# Mutating an antibody Fv against a Bacteroidota acyltransferase

The surface this antibody covers on its target, an acyltransferase from Bacteroidota, is a patch of short strands and connecting loops. Lysines and acidic side chains are scattered across it, among nonpolar footholds provided by proline, isoleucine and tryptophan.

Target sequence: MGGVNIKCPKKTFIGEDVIFDTNYPEDIVIEEGVRLTVGVRIVTHFMNPKTGSYDRGQVHVGKGAYIGMGTMVVKPVTIGEGAIVGAGAIVTKDIPSNEVWAGNPARFIRKR

Starting Fv: VH: QVQLQESGPGLVQPSQSLSITCTVSGFSLSSYAVHWVRQSPGKGLEWLGVIFSSGYARYNAAFISRLSISKDNSKSQVFFKMNSLQTNDTAIYFCVRSDGGGFTLDYWGQGTLVTVSA VL: DVLMTQTPLSLPVSLGDQASISCRSSQTYDDDYGDDNFEWYLQKPGQSPKLLIYKASNRDSGVPDRFSGSGSGTDFTLKISRVEAADLGVYYCFQRFQNKYTFGGGTKLEIK

The two are predicted to dock like this:
Amino acid sequence: MGGVNIKCPKKTFIGEDVIFDTNYPEDIVIEEGVRLTVGVRIVTHFMNPKTGSYDRGQVHVGKGAYIGMGTMVVKPVTIGEGAIVGAGAIVTKDIPSNEVWAGNPARFIRKR
Amino acid sequence: QVQLQESGPGLVQPSQSLSITCTVSGFSLSSYAVHWVRQSPGKGLEWLGVIFSSGYARYNAAFISRLSISKDNSKSQVFFKMNSLQTNDTAIYFCVRSDGGGFTLDYWGQGTLVTVSA
Amino acid sequence: DVLMTQTPLSLPVSLGDQASISCRSSQTYDDDYGDDNFEWYLQKPGQSPKLLIYKASNRDSGVPDRFSGSGSGTDFTLKISRVEAADLGVYYCFQRFQNKYTFGGGTKLEIK
């Protein structure tokens, strides 16, 4: 996973089968206290289906965010501090801090 | 009680560098992020970048080649540096607090006017 | 890049009038729920901007109920049911889109 910005590895949980995009690992920033549970996938290069070209963008996961198992992050987004993303979610837009989001595509459920 | 105060040079010549210090009180930079926003005549508000509570900085793509943001948590100071100023960089520069993840721009400094002229 | 277009640029009113300000984003998600990352700010004369509306329609704490926000996708509207002197200033729309933070060009609300 070389080049992924894991800010505090000792306080970060990375579950089994978590996959970070290897093309631009420097675009992935994982803050302290984050929990990436089993099978989470984070992508930082994205094909635009209208043009066929690839876009590149950052994924930033804020302090203490909890990313439920099997969630896929498929757009350049920021997931806010303390956010909770439900299992199997497809994240396509920014998730504000301390909010619970779920589904495909992920949508707001409630504030924590 | 939360306050942010910008301190900048006022007048800058073209091609020179701009340095602004944001001094904060009433909160910890280890828990909150600080954004930089400028307001220019006729253009309104422009978001320039953010330094997250962790010290990771992110920049508006239009400015990334000439802008750096850093901080010193122990001094409660955030540092803004922008190189290669031109006259269209004349603006009021604000530092702005958000939560540590960059959401909720809740407290704004008073802003500091920076004029770029020969 | 994201472009936020506000109309009108200037809105002269009499006190007690209804005012309506529009904002259009150049960006659309295929499954667009852009309202979760859309905000309105007011900058009163001589002051720094202040949040009024978040998530397109939710008033921030202390904001009077004569302010209402609506819209989704690319088109958003702020309405003031009865303008008071304290409401004068420049209104900015704002959107977070794929790690991009963009303000609109502003609408000046002023007494005619």

Heavy- and light-chain residues carry the prefixes H: and L:, while target residues have none. Numbering runs sequentially along each chain. All structures and binding effects here come from calculation rather than experiment.

In the starting model, CDR-H2 lies against the strands bearing Val29, Gln58 and His60, while CDR-H3 sets H:Phe103 against Thr78, Gly80 and the Asp94–Pro96 loop. CDR-L1 covers Lys93 and Trp101, CDR-L2 reaches Glu99, and CDR-L3 follows Pro76 to Thr78. Each round mutates the parent sequence, meaning the best design so far, and is judged against it.

## Round 1: H:F52L, H:D99P, L:D36W

Together, H:F52L, H:D99P and L:D36W are predicted to weaken binding greatly. In the parent, H:Phe52 rests on His60, H:Asp99 hydrogen-bonds to Ser97, and L:Asp36 pairs with Lys93 beside Trp101. Proline and tryptophan remove those carboxylates, and leucine gives up the ring. The variant cannot be placed reliably, so which loss matters is unknown.

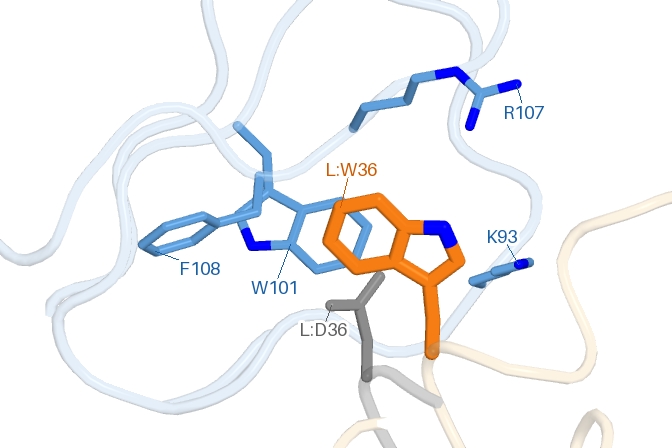
L:D36W near Lys93 and Trp101, with the old side chain gray, the new one orange and target residues blue. Throughout, dashed lines are the polar contacts of just the one model drawn; only those that persist from model to model count as bonds in the text.

## Round 2: H:Y56G, H:R58E, H:D99N

The combination H:Y56G, H:R58E and H:D99N is strongly disfavored by the calculation, and no dependable complex emerges. Glycine deletes a ring lying against Lys7, Val29 and Gln58, and asparagine neutralizes Ser97's partner. Glutamate reverses the charge of an arginine that bonds to Gln58 and Thr78, perhaps unwelcome with Glu31 nearby.

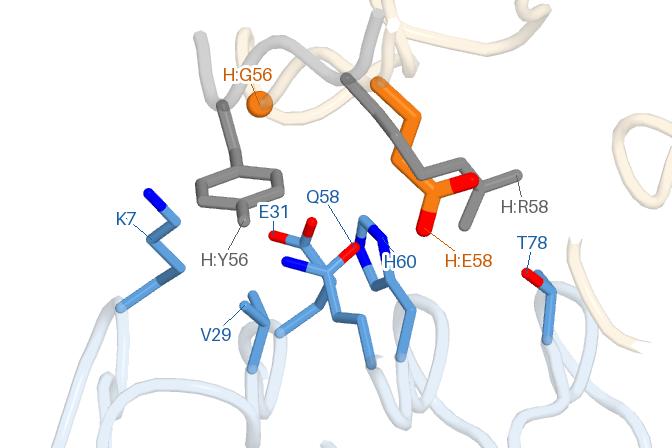
H:Y56G and H:R58E with Lys7, Val29, Gln58 and Thr78.

## Round 3: H:G100L, H:G101Y, L:D36L

With H:G100L, H:G101Y and L:D36L, predicted binding is sharply reduced. Both glycines offer backbone hydrogen bonds to Glu81, a close approach that bulky side chains may obstruct. Leucine also cannot keep L:Asp36's salt bridge to Lys93. These are inferences from the parent, since the variant's placement is uncertain.

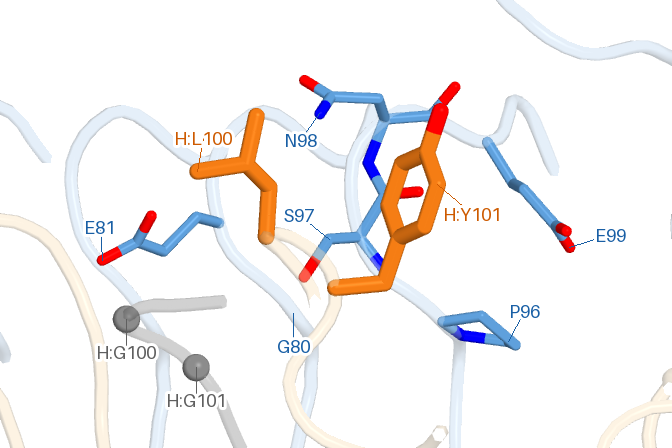
H:G100L and H:G101Y overlaid on the parent's pose, near Glu81, Pro96 and Ser97.

## Round 4: H:D99Y, L:Y29L

Pairing H:D99Y with L:Y29L is expected to reduce affinity substantially. A large ring replaces the aspartate bonded to Ser97, while the tyrosine lying against Lys93 shrinks to leucine. Crowding or lost packing could be responsible, but the model settles on no clear arrangement.

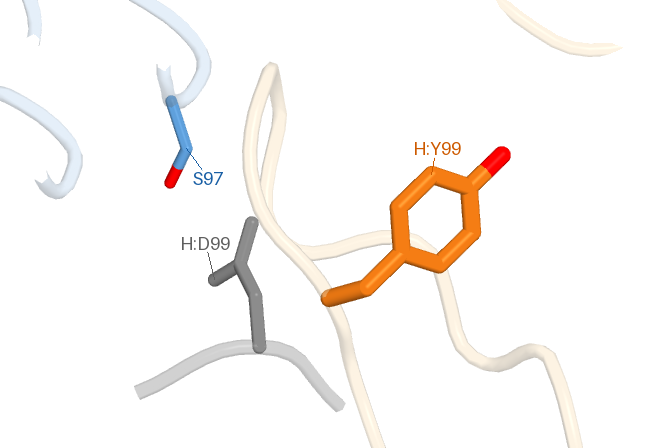
H:D99Y beside Ser97, superimposed on the parent's pose.

## Round 5: H:S30I, L:Y54K, L:N99F

H:S30I, L:Y54K and L:N99F are predicted to be highly deleterious, leaving the binding mode unresolved. In the parent, H:Ser30 meets Lys63 through its backbone, and framework L:Tyr54 only grazes Lys111. L:Asn99 is more engaged, bonding to Thr78 and to the backbone of Gln58 and Thr78. A phenyl ring cannot replace that amide chemistry, making it the likeliest suspect.

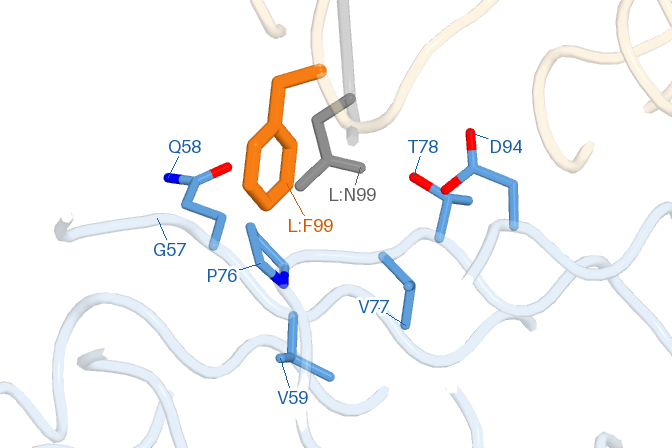
L:N99F among Gln58, Pro76, Val77 and Thr78.

## Round 6: H:S53D, H:Y56A

Introducing H:S53D and H:Y56A is predicted to strengthen binding, and both enter the parent sequence. H:Asp53 trades serine's hydrogen bond to Glu81 for a salt bridge with Lys63, although Glu81's like charge stays close. H:Ala56 surrenders the tyrosine's packing and its bond to Gln58, merely brushing Lys7 and Glu31.

Across the interface, L:Gln98 and L:Asn99 gain backbone hydrogen bonds to Asp94. Removing the ring may let the Fv settle differently, though this round cannot separate the two mutations.

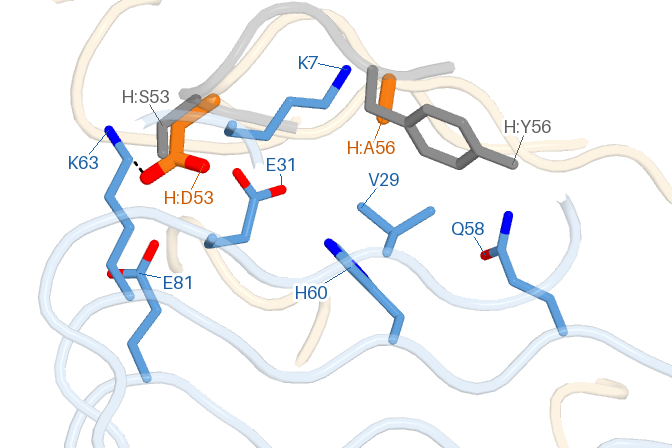
H:S53D and H:Y56A with Lys7, Val29, Gln58, Lys63 and Glu81.

## Round 7: H:G100R, H:F103H, L:Y29H

After H:G100R, H:F103H and L:Y29H, predicted binding is greatly reduced, with no trustworthy geometry. Histidine is smaller and more polar than H:Phe103, probably a poor match for Ile95 and Pro96. Arginine might pair with Glu81, but may not fit in glycine's place. L:Tyr29 only skims Thr92 and Lys93 in this parent.

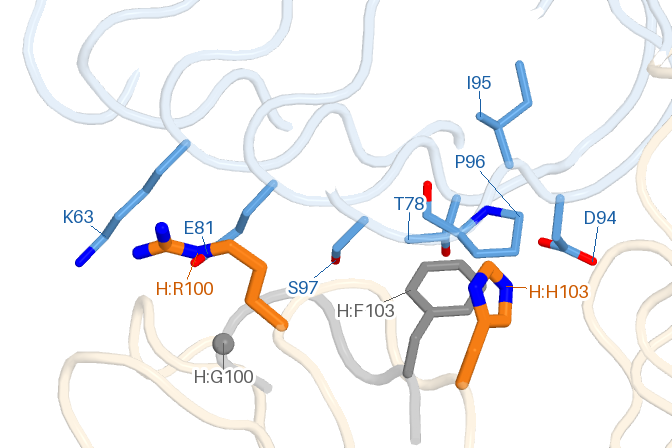
H:F103H and H:G100R laid onto the parent's pose, with Glu81, Ile95 and Pro96.

## Round 8: H:D53E, H:R58H, L:D31V

The set H:D53E, H:R58H and L:D31V is heavily disfavored by the calculation. Glutamate lengthens the acid between Lys63 and Glu81, histidine may fall short of arginine's bond to Thr78, and valine replaces a marginal contact with Thr92 and Pro105. Without a credible complex, the size of the penalty remains unexplained.

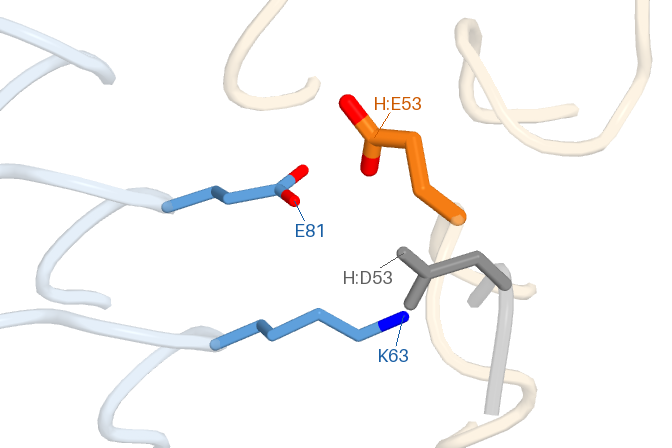
H:D53E beside Lys63 and Glu81.

## Round 9: H:G100D, H:G101F

H:G100D with H:G101F is predicted to weaken binding severely, and the Fv finds no convincing position. The parent's glycines now contact the target only lightly, around Glu81. Their value may lie in compactness or backbone freedom, and aspartate would also bring negative charge toward that glutamate.

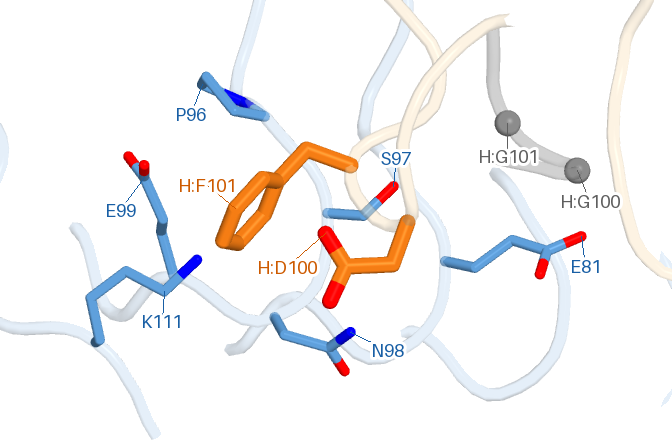
H:G100D and H:G101F overlaid on the parent's pose, near Glu81, Ser97 and Glu99.

## Round 10: H:A57Y, L:D31Y

The mutations H:A57Y and L:D31Y are predicted to be roughly neutral, so the parent stays. H:Tyr57 gains a backbone hydrogen bond to Gln58 where alanine has no persistent contact, and H:Arg58 leans onto Gln58 too. L:Tyr31 loses aspartate's faint contact with Thr92 and Pro105. Neither ring finds steady packing, which may explain why little changes.

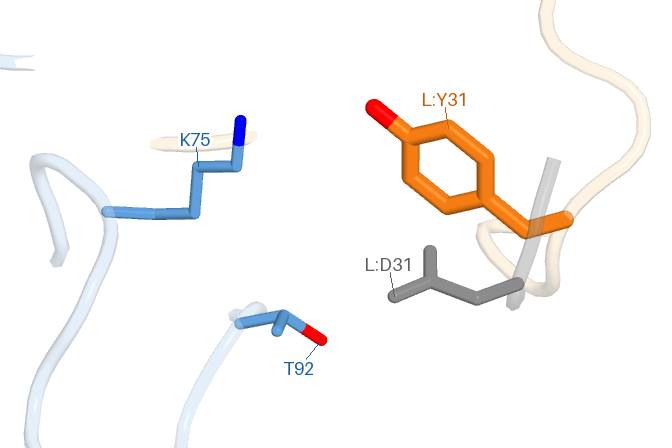
L:D31Y with Lys75 and Thr92.

## Round 11: H:F52W, L:Y29F

Making H:F52W and L:Y29F is expected to reduce affinity. Tryptophan sits on His60 as phenylalanine does, while L:Phe29 loses the light touch on Thr92 and Lys93. New packing appears at Lys7, Val29 and Pro76, but L:Gln98's backbone bond to Asp94 disappears. Extra packing apparently need not mean a better fit.

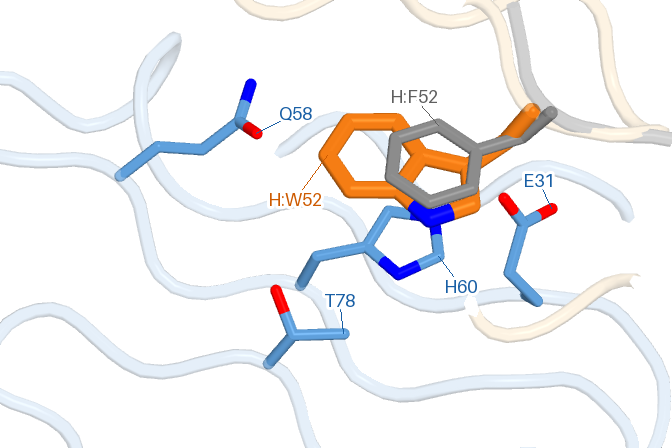
H:F52W near His60, Glu31, Gln58 and Thr78.

## Round 12: L:N37T, L:R96E

L:N37T plus L:R96E is predicted to be strongly deleterious, yielding no well-defined complex. L:Asn37 bonds to the backbone of Asp94, which the shorter threonine may not reach. L:Arg96 has only slight contact with Asp94 and Pro96, but reversing its charge plausibly turns attraction to Asp94 into repulsion.

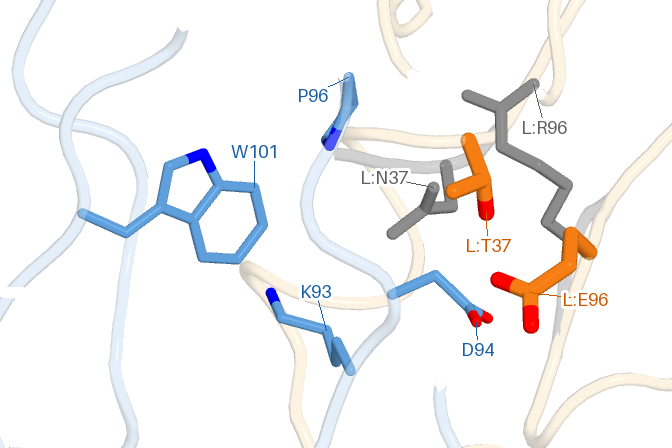
L:N37T and L:R96E superimposed on the parent's pose, with Lys93, Asp94 and Pro96.

## Round 13: H:F103W, L:D32S, L:N37R

For H:F103W, L:D32S and L:N37R, predicted binding is drastically reduced. Larger side chains replace both the phenylalanine against the Asp94–Pro96 loop and the asparagine bonded to its backbone, while serine removes a charge near Lys93. Overcrowding is a reasonable guess, though the model is too uncertain to show it.

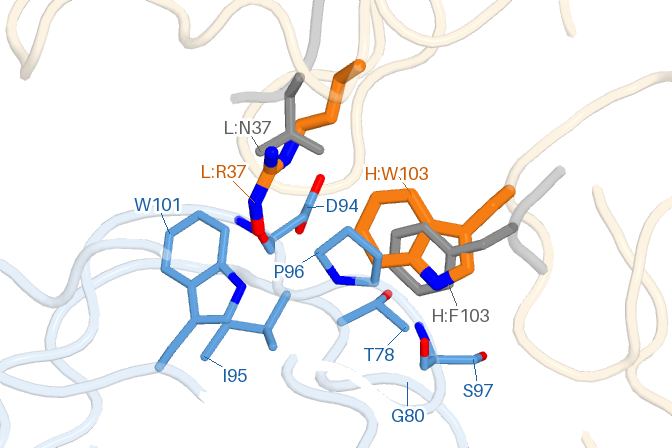
H:F103W and L:N37R around Asp94, Ile95, Pro96 and Trp101.

## Round 14: L:K55L, L:Q98V

The pair L:K55L and L:Q98V is disfavored by the calculation. Packing survives, with leucine on Phe108 and valine on Lys75 and Pro76. However, lysine's salt bridge to Glu99 and glutamine's backbone bond to Asp94 vanish, as do the bonds from L:Asn37 and L:Asn99 to the main chain of Asp94 and Thr78, respectively. Nonpolar contact seems an inadequate substitute for this polar network.

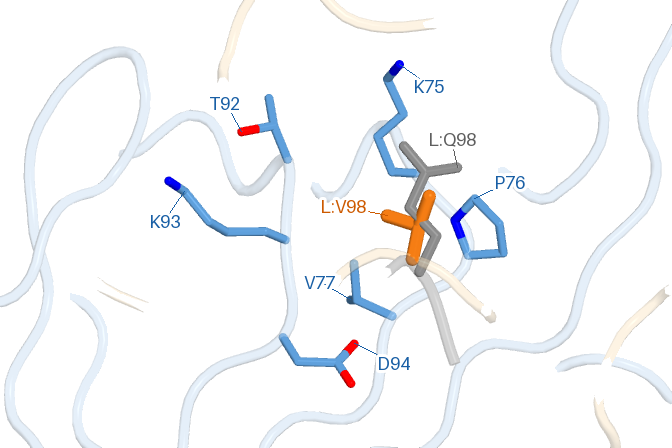
L:Q98V near Lys75, Pro76 and Asp94.

## Round 15: H:G101F, L:Y29P

Combining H:G101F and L:Y29P is expected to reduce affinity greatly, and no reliable orientation results. Phenylalanine adds bulk where glycine skirts Thr78, Glu81 and Ser97. Proline replaces a tyrosine loosely touching Thr92 and Lys93, and could distort CDR-L1 by restricting its backbone.

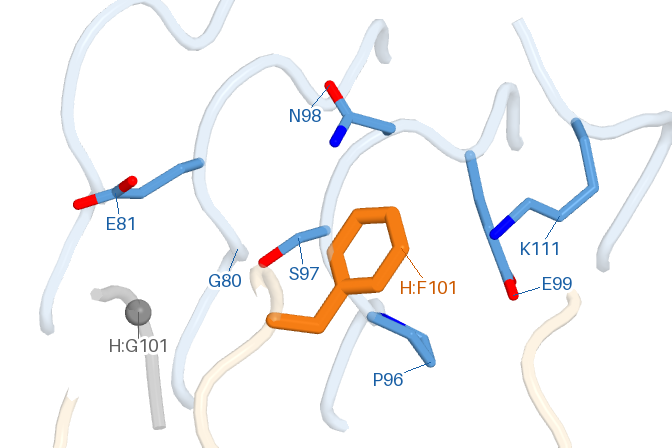
H:G101F laid onto the parent's pose, near Glu81, Pro96 and Ser97.

## Round 16: H:D53S, H:S54A, L:F97W

H:D53S, H:S54A and L:F97W are predicted to weaken binding. H:Ser53 returns to Glu81, giving up the Lys63 salt bridge. H:Ala54 nestles against Glu31 and Lys63 but lacks the hydroxyl that bonds to Glu31, and L:Trp97 loses phenylalanine's glancing contact with Asp94. Light-chain packing on Phe108 and Lys75 also goes, along with L:Gln98's bond to Asp94, so the cost may be distributed.

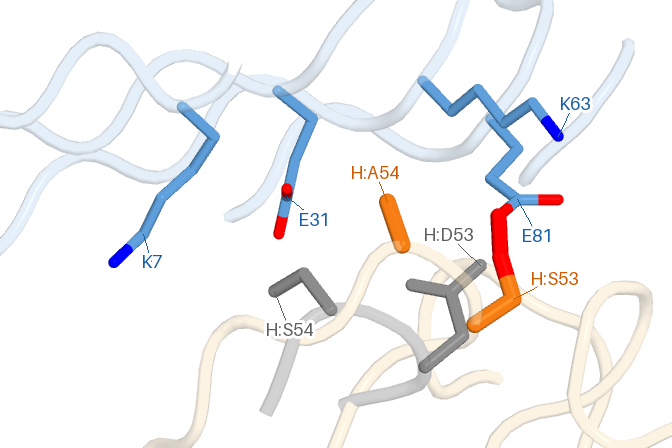
H:D53S and H:S54A with Glu31, Lys63 and Glu81.

## Round 17: H:S30T, H:D53S, H:R58Q

With H:S30T, H:D53S and H:R58Q, predicted binding is improved, and all three are kept. Lys63 loses its salt bridge but takes hydrogen bonds from H:Ser53 and the backbone of H:Thr30, a position previously in weak contact. H:Gln58 exchanges arginine's bond to Thr78 for packing and hydrogen bonding with the target's Gln58, which also engages H:Ala57's backbone. H:Ser54 gains packing against Lys7.

These gains apparently outweigh light-chain losses: L:Asp36 leaves Lys93 and approaches the like-charged Glu99, L:Lys55 leaves Phe108, and L:Gln98 drops its bond to Asp94. Since H:D53S also occurs in round 16, the accompanying mutations probably decide the difference.

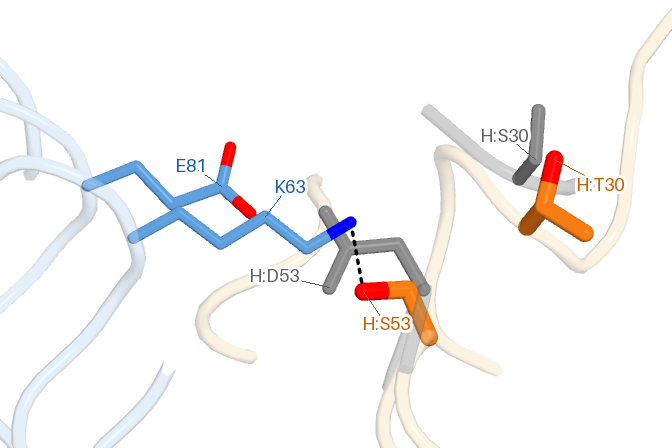
H:D53S and H:S30T beside Lys63 and Glu81.

## The resulting design: H:S30T, H:Y56A, H:R58Q

The best design overall comes from round 17: VH: QVQLQESGPGLVQPSQSLSITCTVSGFSLTSYAVHWVRQSPGKGLEWLGVIFSSGAAQYNAAFISRLSISKDNSKSQVFFKMNSLQTNDTAIYFCVRSDGGGFTLDYWGQGTLVTVSA VL: DVLMTQTPLSLPVSLGDQASISCRSSQTYDDDYGDDNFEWYLQKPGQSPKLLIYKASNRDSGVPDRFSGSGSGTDFTLKISRVEAADLGVYYCFQRFQNKYTFGGGTKLEIK

Its predicted binding is greatly improved over the start, with moderate confidence in the modelled interface. H:Ser53 has reverted and the light chain is unchanged, leaving three heavy-chain mutations, none tested alone.

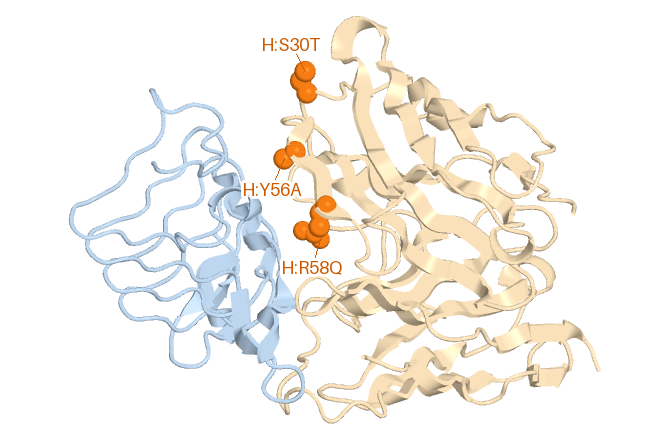
The final complex, with the target pale blue, the binder pale orange and side chains differing from the start as orange spheres.

## What this target wants

The predictions favor compact or neutral polar side chains around an aromatic contact in CDR-H2. H:Phe52 covers His60, H:Ser54 bonds to Glu31, H:Ala56 stays small, and H:Gln58 offers an amide to Gln58. Lys63 can be served by H:Ser53 and the H:Thr30 backbone without an acid.

In CDR-H3, they favor keeping H:Phe103 against the Asp94–Pro96 loop, H:Asp99 at Ser97, and both H:Gly100 and H:Gly101. The light chain supplies amides for the target's backbone through L:Asn37, L:Gln98 and L:Asn99. It also matches charges in the final model: L:Asp32 with Lys93 and Arg107, L:Lys55 with Glu99, and L:Arg96 with Asp94.

Because mutations come in groups, the cautions are inferences. The calculations argue against bulk at the CDR-H3 glycines, other rings in place of H:Phe103, acids facing Asp94, and hydrophobic replacements for the light chain's hydrogen bonds and salt bridges.